The starting design is an 84-residue minibinder that lays its opening strand alongside a strand of its target, the small subunit of nitrite reductase (NAD(P)H) from Gammaproteobacteria, and rests its helices on the neighbouring surface.

Target sequence: MQRVCELSDLAPNSGVCALINNVQVAIFQLVDSKSQTSVYALSNWDPIGKANVMYRGLIGSISDEPVICSPLYKQHYSLVTGRCFESEEMHLSVYRCVVENQHVFVGLADAATFAA

Starting design: QVELFPAGNPKSLKKLFEHDFNEALKSGEKEKAIQAVIAVPSRSEDFDKISSKLIVDKLYSEIKTIEDAKKIFDKFIKKLKKKI

Here is the predicted structure of the unmutated complex.
Amino acid sequence: MQRVCELSDLAPNSGVCALINNVQVAIFQLVDSKSQTSVYALSNWDPIGKANVMYRGLIGSISDEPVICSPLYKQHYSLVTGRCFESEEMHLSVYRCVVENQHVFVGLADAATFAA
Amino acid sequence: QVELFPAGNPKSLKKLFEHDFNEALKSGEKEKAIQAVIAVPSRSEDFDKISSKLIVDKLYSEIKTIEDAKKIFDKFIKKLKKKI
């Protein structure tokens, strides 16, 4: 796990790209109506659009699952699992991302595949 | 080494785009240069899928060399300041 930034470096309901050892990681902070924060880290590479654009996508929800919508072709990826809703074979790498004492940590070596 | 690029910051957007384009130049791979160019005009909410496909197809059709990619990249970076 590597310390990437402070939580205050992330705008609520917005994305930041972190360049970590030449790897581009899109980091999203979601704040719900009760001011509870969740952080997610995924690859910035859109495998459908073939460009590093995911951090500029639109954050949303599909069936109560948090998603990021590609700014290029509008496909939706789960922030939790990285799966593409429109294309079964496509996914984003999902990285472990935690907040500890207002610091955001990301694990590049610990990329997780979340079981659905 | 960690460096941050917030989506709403024009200087950080330019810096990341230049990083990607410079990496493509180092590789000598035309396709990586095209992919770095594609990233510059993309937007989050108002970009429809058909318009994106037309733009991307045009870029692949027009960019035959890395020099072609450089010219278009510089043009798009110029427009970035006016948009943001």
């Amino acid at each position: 796990m590597q310390r990437v930034c402070e939580l205050s470096d992330l705008a609520p309901n917005s994305g930041v790209c972190a360049l970590i050892n030449n790897v581009q990681v899109a980091i999203f902070q979601l704040v719900d109506s009760k001011s509870q924060t969740s952080v997610y880290a995924l690859s910035n590479w859109d495998p459908i659009g073939k460009a590093n654009v995911m951090y500029r996508g639109l954050i949303g929800s599909i069936s109560d699952e948090p998603v990021i919508c590609s700014p290029l072709y509008k496909q939706h990826y789960s922030l939790v699992t990285g799966r593409c809703f429109e294309s079964e074979e496509m996914h984003l790498s999902v990285y472990r991302c935690v907040v500890e004492n207002q610091h955001v940590f990301v694990g590049l070596a610990d990329a997780a595949t979340f079981a659905a | 080494q960690v460096e941050l690029f917030p989506a709403g910051n024009p200087k950080s957007l330019k810096k990341l785009f230049e990083h990607d384009f410079n990496e493509a130049l180092k590789s000598g791979e035309k396709e990586k240069a095209i992919q770095a160019v594609i990233a510059v005009p993309s937007r989050s909410e108002d970009f429809d899928k058909i318009s994106s496909k037309l733009i991307v197809d045009k870029l692949y059709s027009e960019i035959k060399t890395i020099e072609d990619a450089k010219k278009i990249f510089d043009k798009f970076i110029k427009k970035l300041k006016k948009k943001i």

Backbone hydrogen bonds join binder Q1, E3, F5 and A7 to target N21, L19, C17 and G15. The binder's first helix reaches target N52, Y55 and R56, while later helices meet the target loop carrying L72, Y73 and K74. All structures and outcomes here are computed, from models judged at the interface, and none is measured. Each step mutates the best binder so far, called the reference.

We begin with F to V at position 5, where the ring lies against target C17 and L19. The mutation is predicted to be neutral, and the reference stays. Valine loses target L19 but retains both the contact and the backbone bond with C17, which may be enough here.

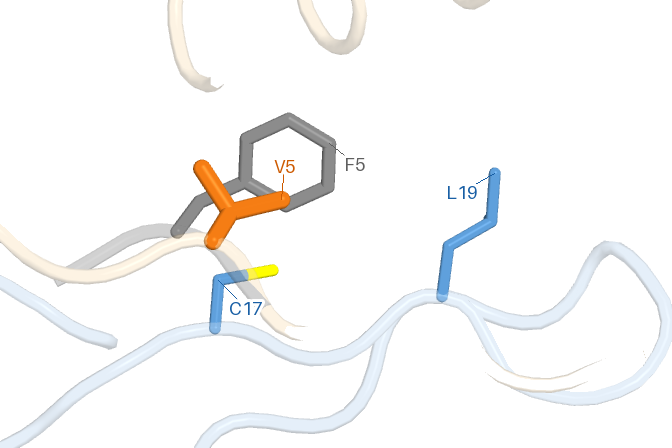
F to V at position 5, with the old side chain in gray, the new one in orange, and target C17 and L19 in blue. Dashes in these pictures mark polar contacts in a single prediction; some don't hold up in repeat predictions, and the text doesn't count them.

Next, F to R at position 5 replaces the same ring, while V to I at position 56 alters a residue that grazes target Y73. By the score, the pair ties with the reference and is set aside. The binder shifts, arginine hardly reaches target C17, and isoleucine settles against target L72 and Y73. Added helix packing may offset a looser strand.

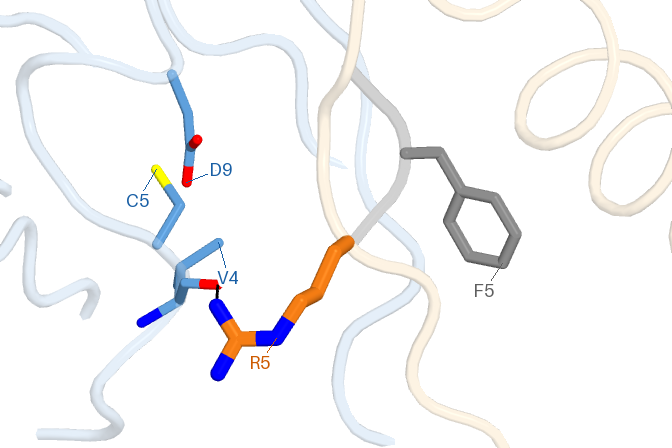
F to R at position 5, with the old binder overlaid on the new pose and target V4, C5 and D9 drawn.

F to L at position 17 changes a first-helix residue that only brushes target Y55 and R56. This design is predicted to bind better and becomes the reference. Leucine makes just a faint contact with target R56. Elsewhere, binder E23 gains a hydrogen bond to target N22, and binder L13 leaves target Y55. The smaller side chain may let the helix settle differently, though its own contacts do not explain the gain.

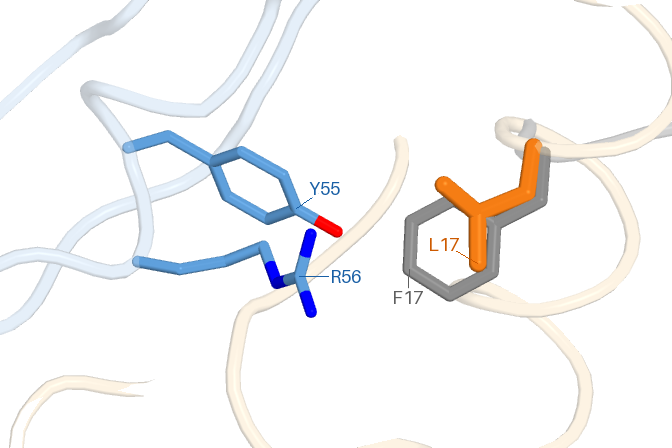
F to L at position 17, beside target Y55 and R56.

Q to H at position 1 comes with E to V at position 3. The old residues bond through their backbones to target N21 and L19, respectively. The changes are predicted to be tolerated, without benefit, and are not kept. Valine preserves its backbone bond, which needs no particular side-chain chemistry, while histidine loses the one to target N21. That terminal bond seems dispensable.

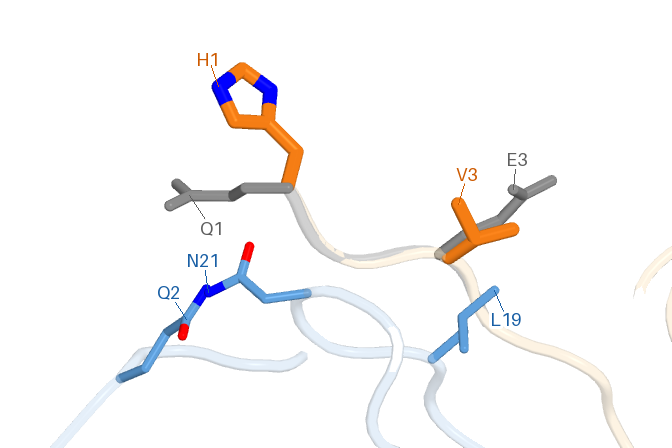
Q to H at position 1 and E to V at position 3, with target Q2, L19 and N21.

Another step combines V to K at position 2 and S to W at position 44. The strand valine touches target Q2, V4 and I20, and the third-helix serine meets target L58 and bonds through its backbone to K74. The modelled interface is about as good as before, so the reference holds. Lysine hydrogen-bonds to the backbone of target R3, and tryptophan leans on target L72. Binder S52 loses its packing against that leucine, suggesting that contacts are merely traded.

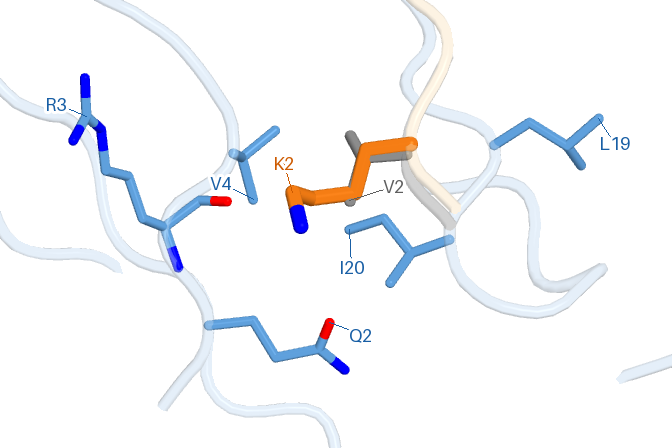
V to K at position 2, among target Q2, R3, V4, L19 and I20.

I to E at position 38 puts a charge in the second helix, where isoleucine nestles against target A51 and L72. The modelled interface deteriorates, and isoleucine stays. Glutamate reaches the same two residues, but a carboxylate probably pays a price for shedding water beside such nonpolar neighbours.

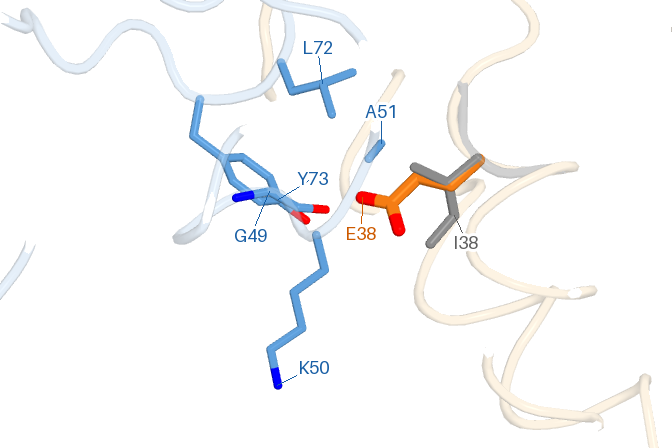
I to E at position 38, with target G49, K50, A51, L72 and Y73.

F to V at position 5 returns, removing the ring from target C17 and L19 in a binder that now has leucine at position 17. This time it is predicted to be deleterious and is dropped. Valine keeps only its backbone bond to target C17, and binder A7 loses its bond to target G15. Whether the strand can spare the ring apparently depends on how the neighbouring helix sits.

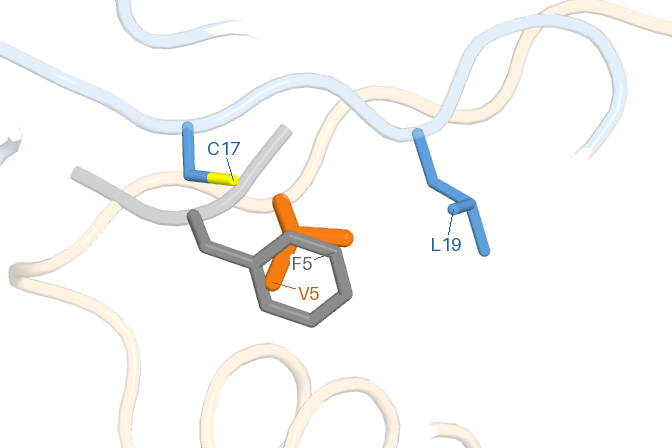
F to V at position 5, next to target C17 and L19.

D to E at position 20 is paired with R to E at position 43. The first-helix aspartate hydrogen-bonds to target Q24 and N52, and the third-helix arginine skims target P71 and K74. Together they are predicted to be advantageous, and both enter the reference. Binder E20 holds target N52 but not Q24, and binder E43 has no stable partner.

Nearby, two backbone bonds to target K74 disappear, but binder P41 now touches target R56, and binder E45 forms a salt bridge with that arginine and contacts target P71. Reversing a positive charge near target R56 and K74 plausibly helps, although neither mutation is tested alone.

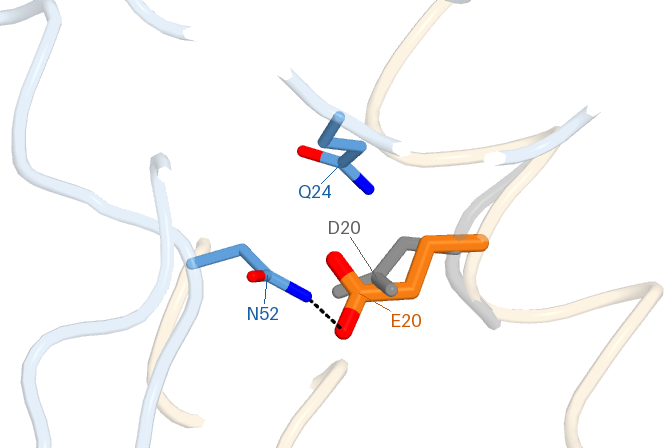
D to E at position 20, with target Q24 and N52.

At the end of the strand come P to K at position 6 and A to P at position 7. The old proline lightly touches target G15, V16 and Y55, while the alanine contacts target Y55 and bonds to the backbone of G15. The result is inferior by the score and is discarded. Lysine makes a salt bridge with target D9, but the new proline, which has no amide hydrogen, loses the backbone bond. Either change could be responsible.

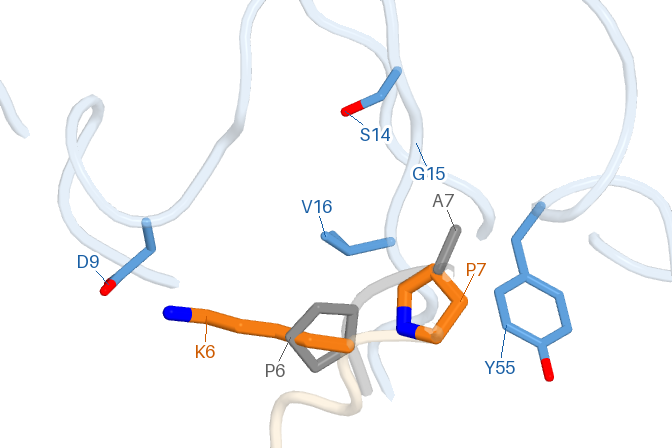
P to K at position 6 and A to P at position 7, with target D9, S14, G15, V16 and Y55.

P to K at position 6 is then joined by F to L at position 47, a third-helix site with no lasting target contact. This variant is predicted to bind worse than the reference, which stands. Lysine rests on target V16 and leucine just reaches target K74, contacts that offer no clear reason for the decline.

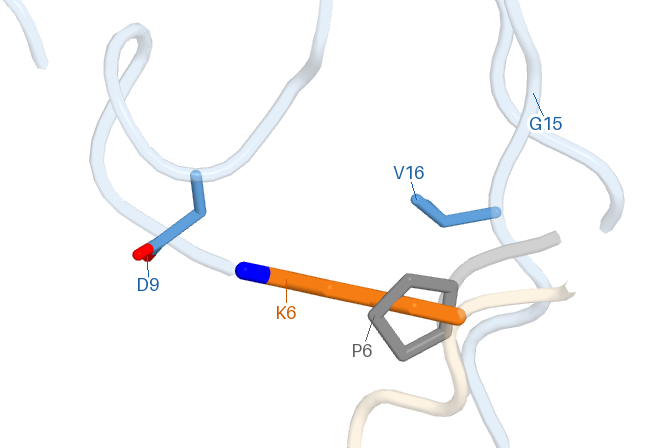
P to K at position 6, near target D9, G15 and V16.

On its own, P to K at position 6 replaces the same light contact with target G15, V16 and Y55. It is predicted to be damaging, so proline remains. Lysine lies against target D9 and V16, yet all three designs carrying it have lost ground. Proline's value may lie in holding the binder's backbone in shape.

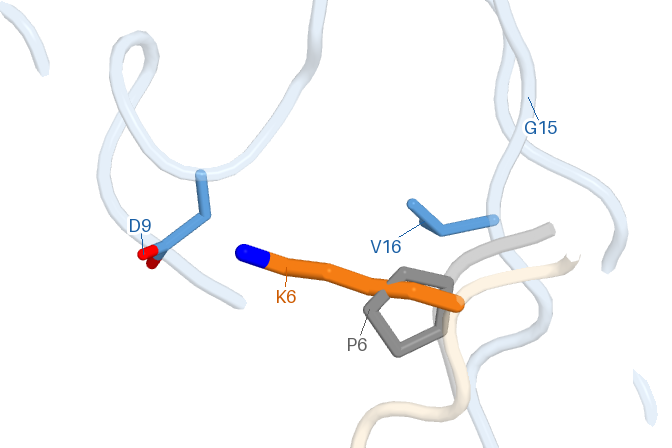
The single mutation P to K at position 6, with target D9, G15 and V16.

I to W at position 38 brings a large ring to the spot beside target A51 and L72. Predicted binding worsens, and the mutation is left behind. Tryptophan keeps both contacts and adds a hydrogen bond to the backbone of target G49, but binder E45 loses its hold on target P71, L72 and K74. The extra bulk probably disturbs the adjacent fit.

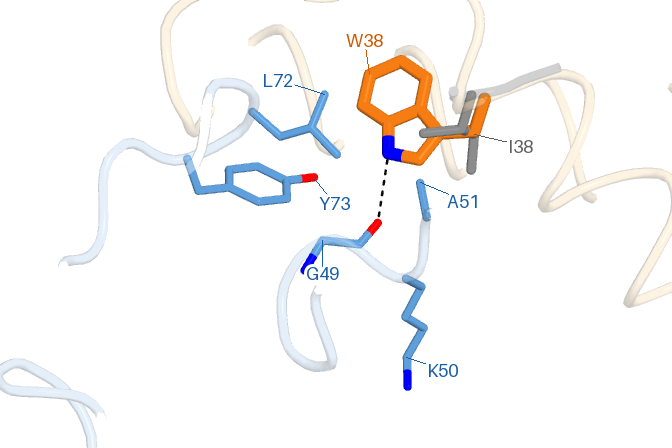
I to W at position 38, with target G49, K50, A51, L72 and Y73.

Also in the second helix, Q to H at position 35 alters a residue resting on target W45. The effect is predicted to be neutral, and glutamine is retained. Histidine touches both target W45 and K50, while binder E45 loses its salt bridge to target R56, so gain and loss may cancel.

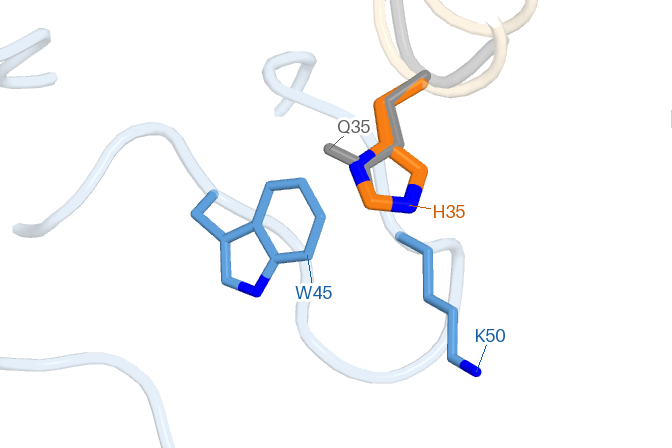
Q to H at position 35, beside target W45 and K50.

Q to G at position 1 accompanies H to W at position 19. The glutamine has its backbone bond to target N21, and the first-helix histidine touches target L19 and hydrogen-bonds to N22. The modelled interface neither improves nor deteriorates, leaving the reference unchanged. Glycine lets go of the target, while tryptophan spreads across target L19, N22 and Q24, perhaps making up for lost hydrogen bonds.

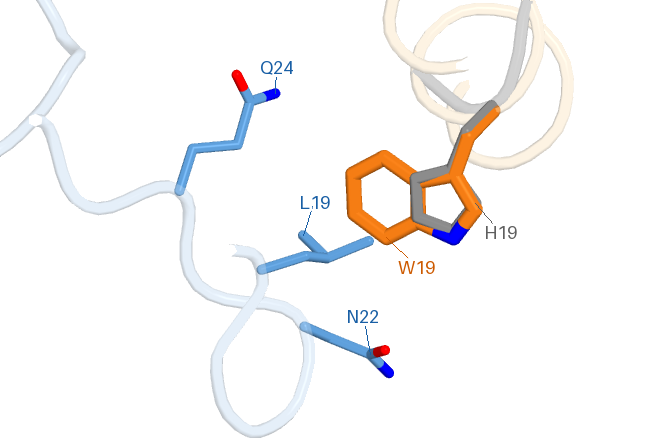
H to W at position 19, with target L19, N22 and Q24.

A to P at position 7 is combined with L to F at position 17. The alanine engages target G15 and Y55, whereas the leucine now has no consistent contact. The pair is predicted to be tolerated but offers no advance and is not adopted. Proline swaps alanine's contacts for target V16, and phenylalanine again brushes target Y55 and R56. Since this undoes an earlier gain at no evident cost, the preference at position 17 probably depends on its surroundings.

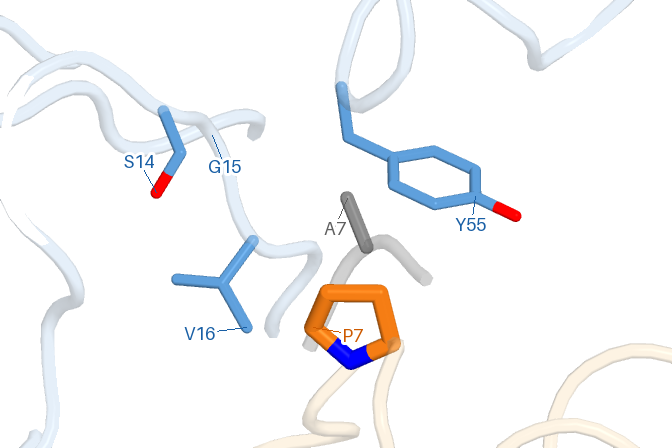
A to P at position 7, with target S14, G15, V16 and Y55.

P to A at position 41 changes a loop residue lying against target R56. By the score it is inferior, and proline is kept. Alanine has no steady contact, and target R56 turns to binder S42 and E43, while binder E45 loses its salt bridge and its packing with target P71 and L72. The rigid proline likely holds this stretch in a more favorable arrangement.

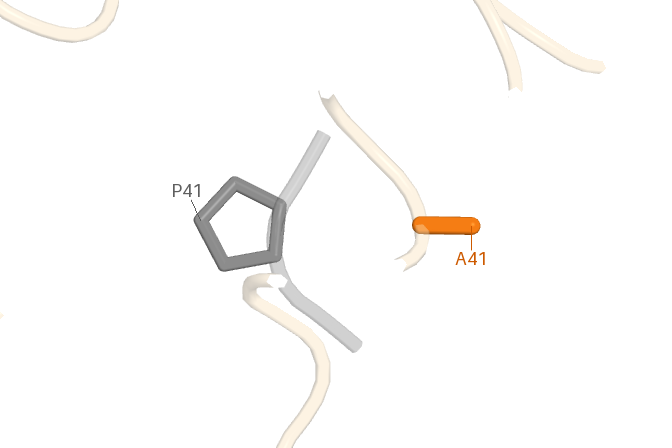
P to A at position 41, with the old binder superimposed on the new pose.

The best design overall carries F to L at position 17, D to E at position 20 and R to E at position 43. It is predicted to bind better than the start, and its interface is modelled with confidence.

Final design: QVELFPAGNPKSLKKLLEHEFNEALKSGEKEKAIQAVIAVPSESEDFDKISSKLIVDKLYSEIKTIEDAKKIFDKFIKKLKKKI

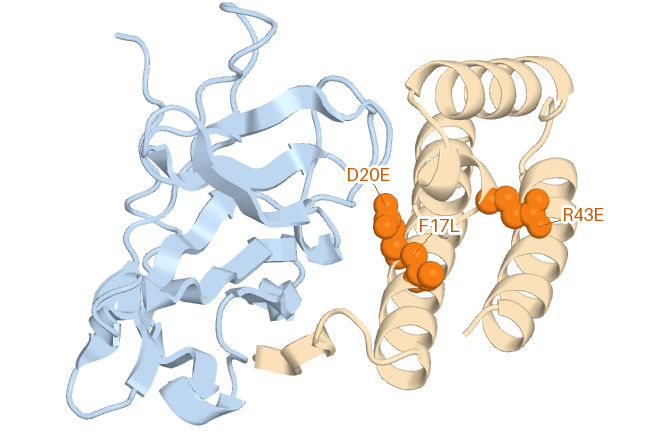
The final complex, with the target in pale blue, the binder in pale orange and side chains that differ from the start as orange spheres.

For this target, the predictions favor a binder strand paired with the target backbone from G15 to L19, with phenylalanine at position 5 as the safer cover for target C17 and L19, and proline at position 6. They favor a medium-sized nonpolar residue at position 38, against target A51 and L72, and binder P41 and E45 around target R56. Glutamates at positions 20 and 43 are favored as a pair, and leucine at position 17 in at least one setting. Binder positions 1 to 3, 19 and 35 appear more forgiving. The changes to avoid are lysine at position 6, an acidic or very bulky side chain at position 38, and alanine at position 41, even when they bring new contacts.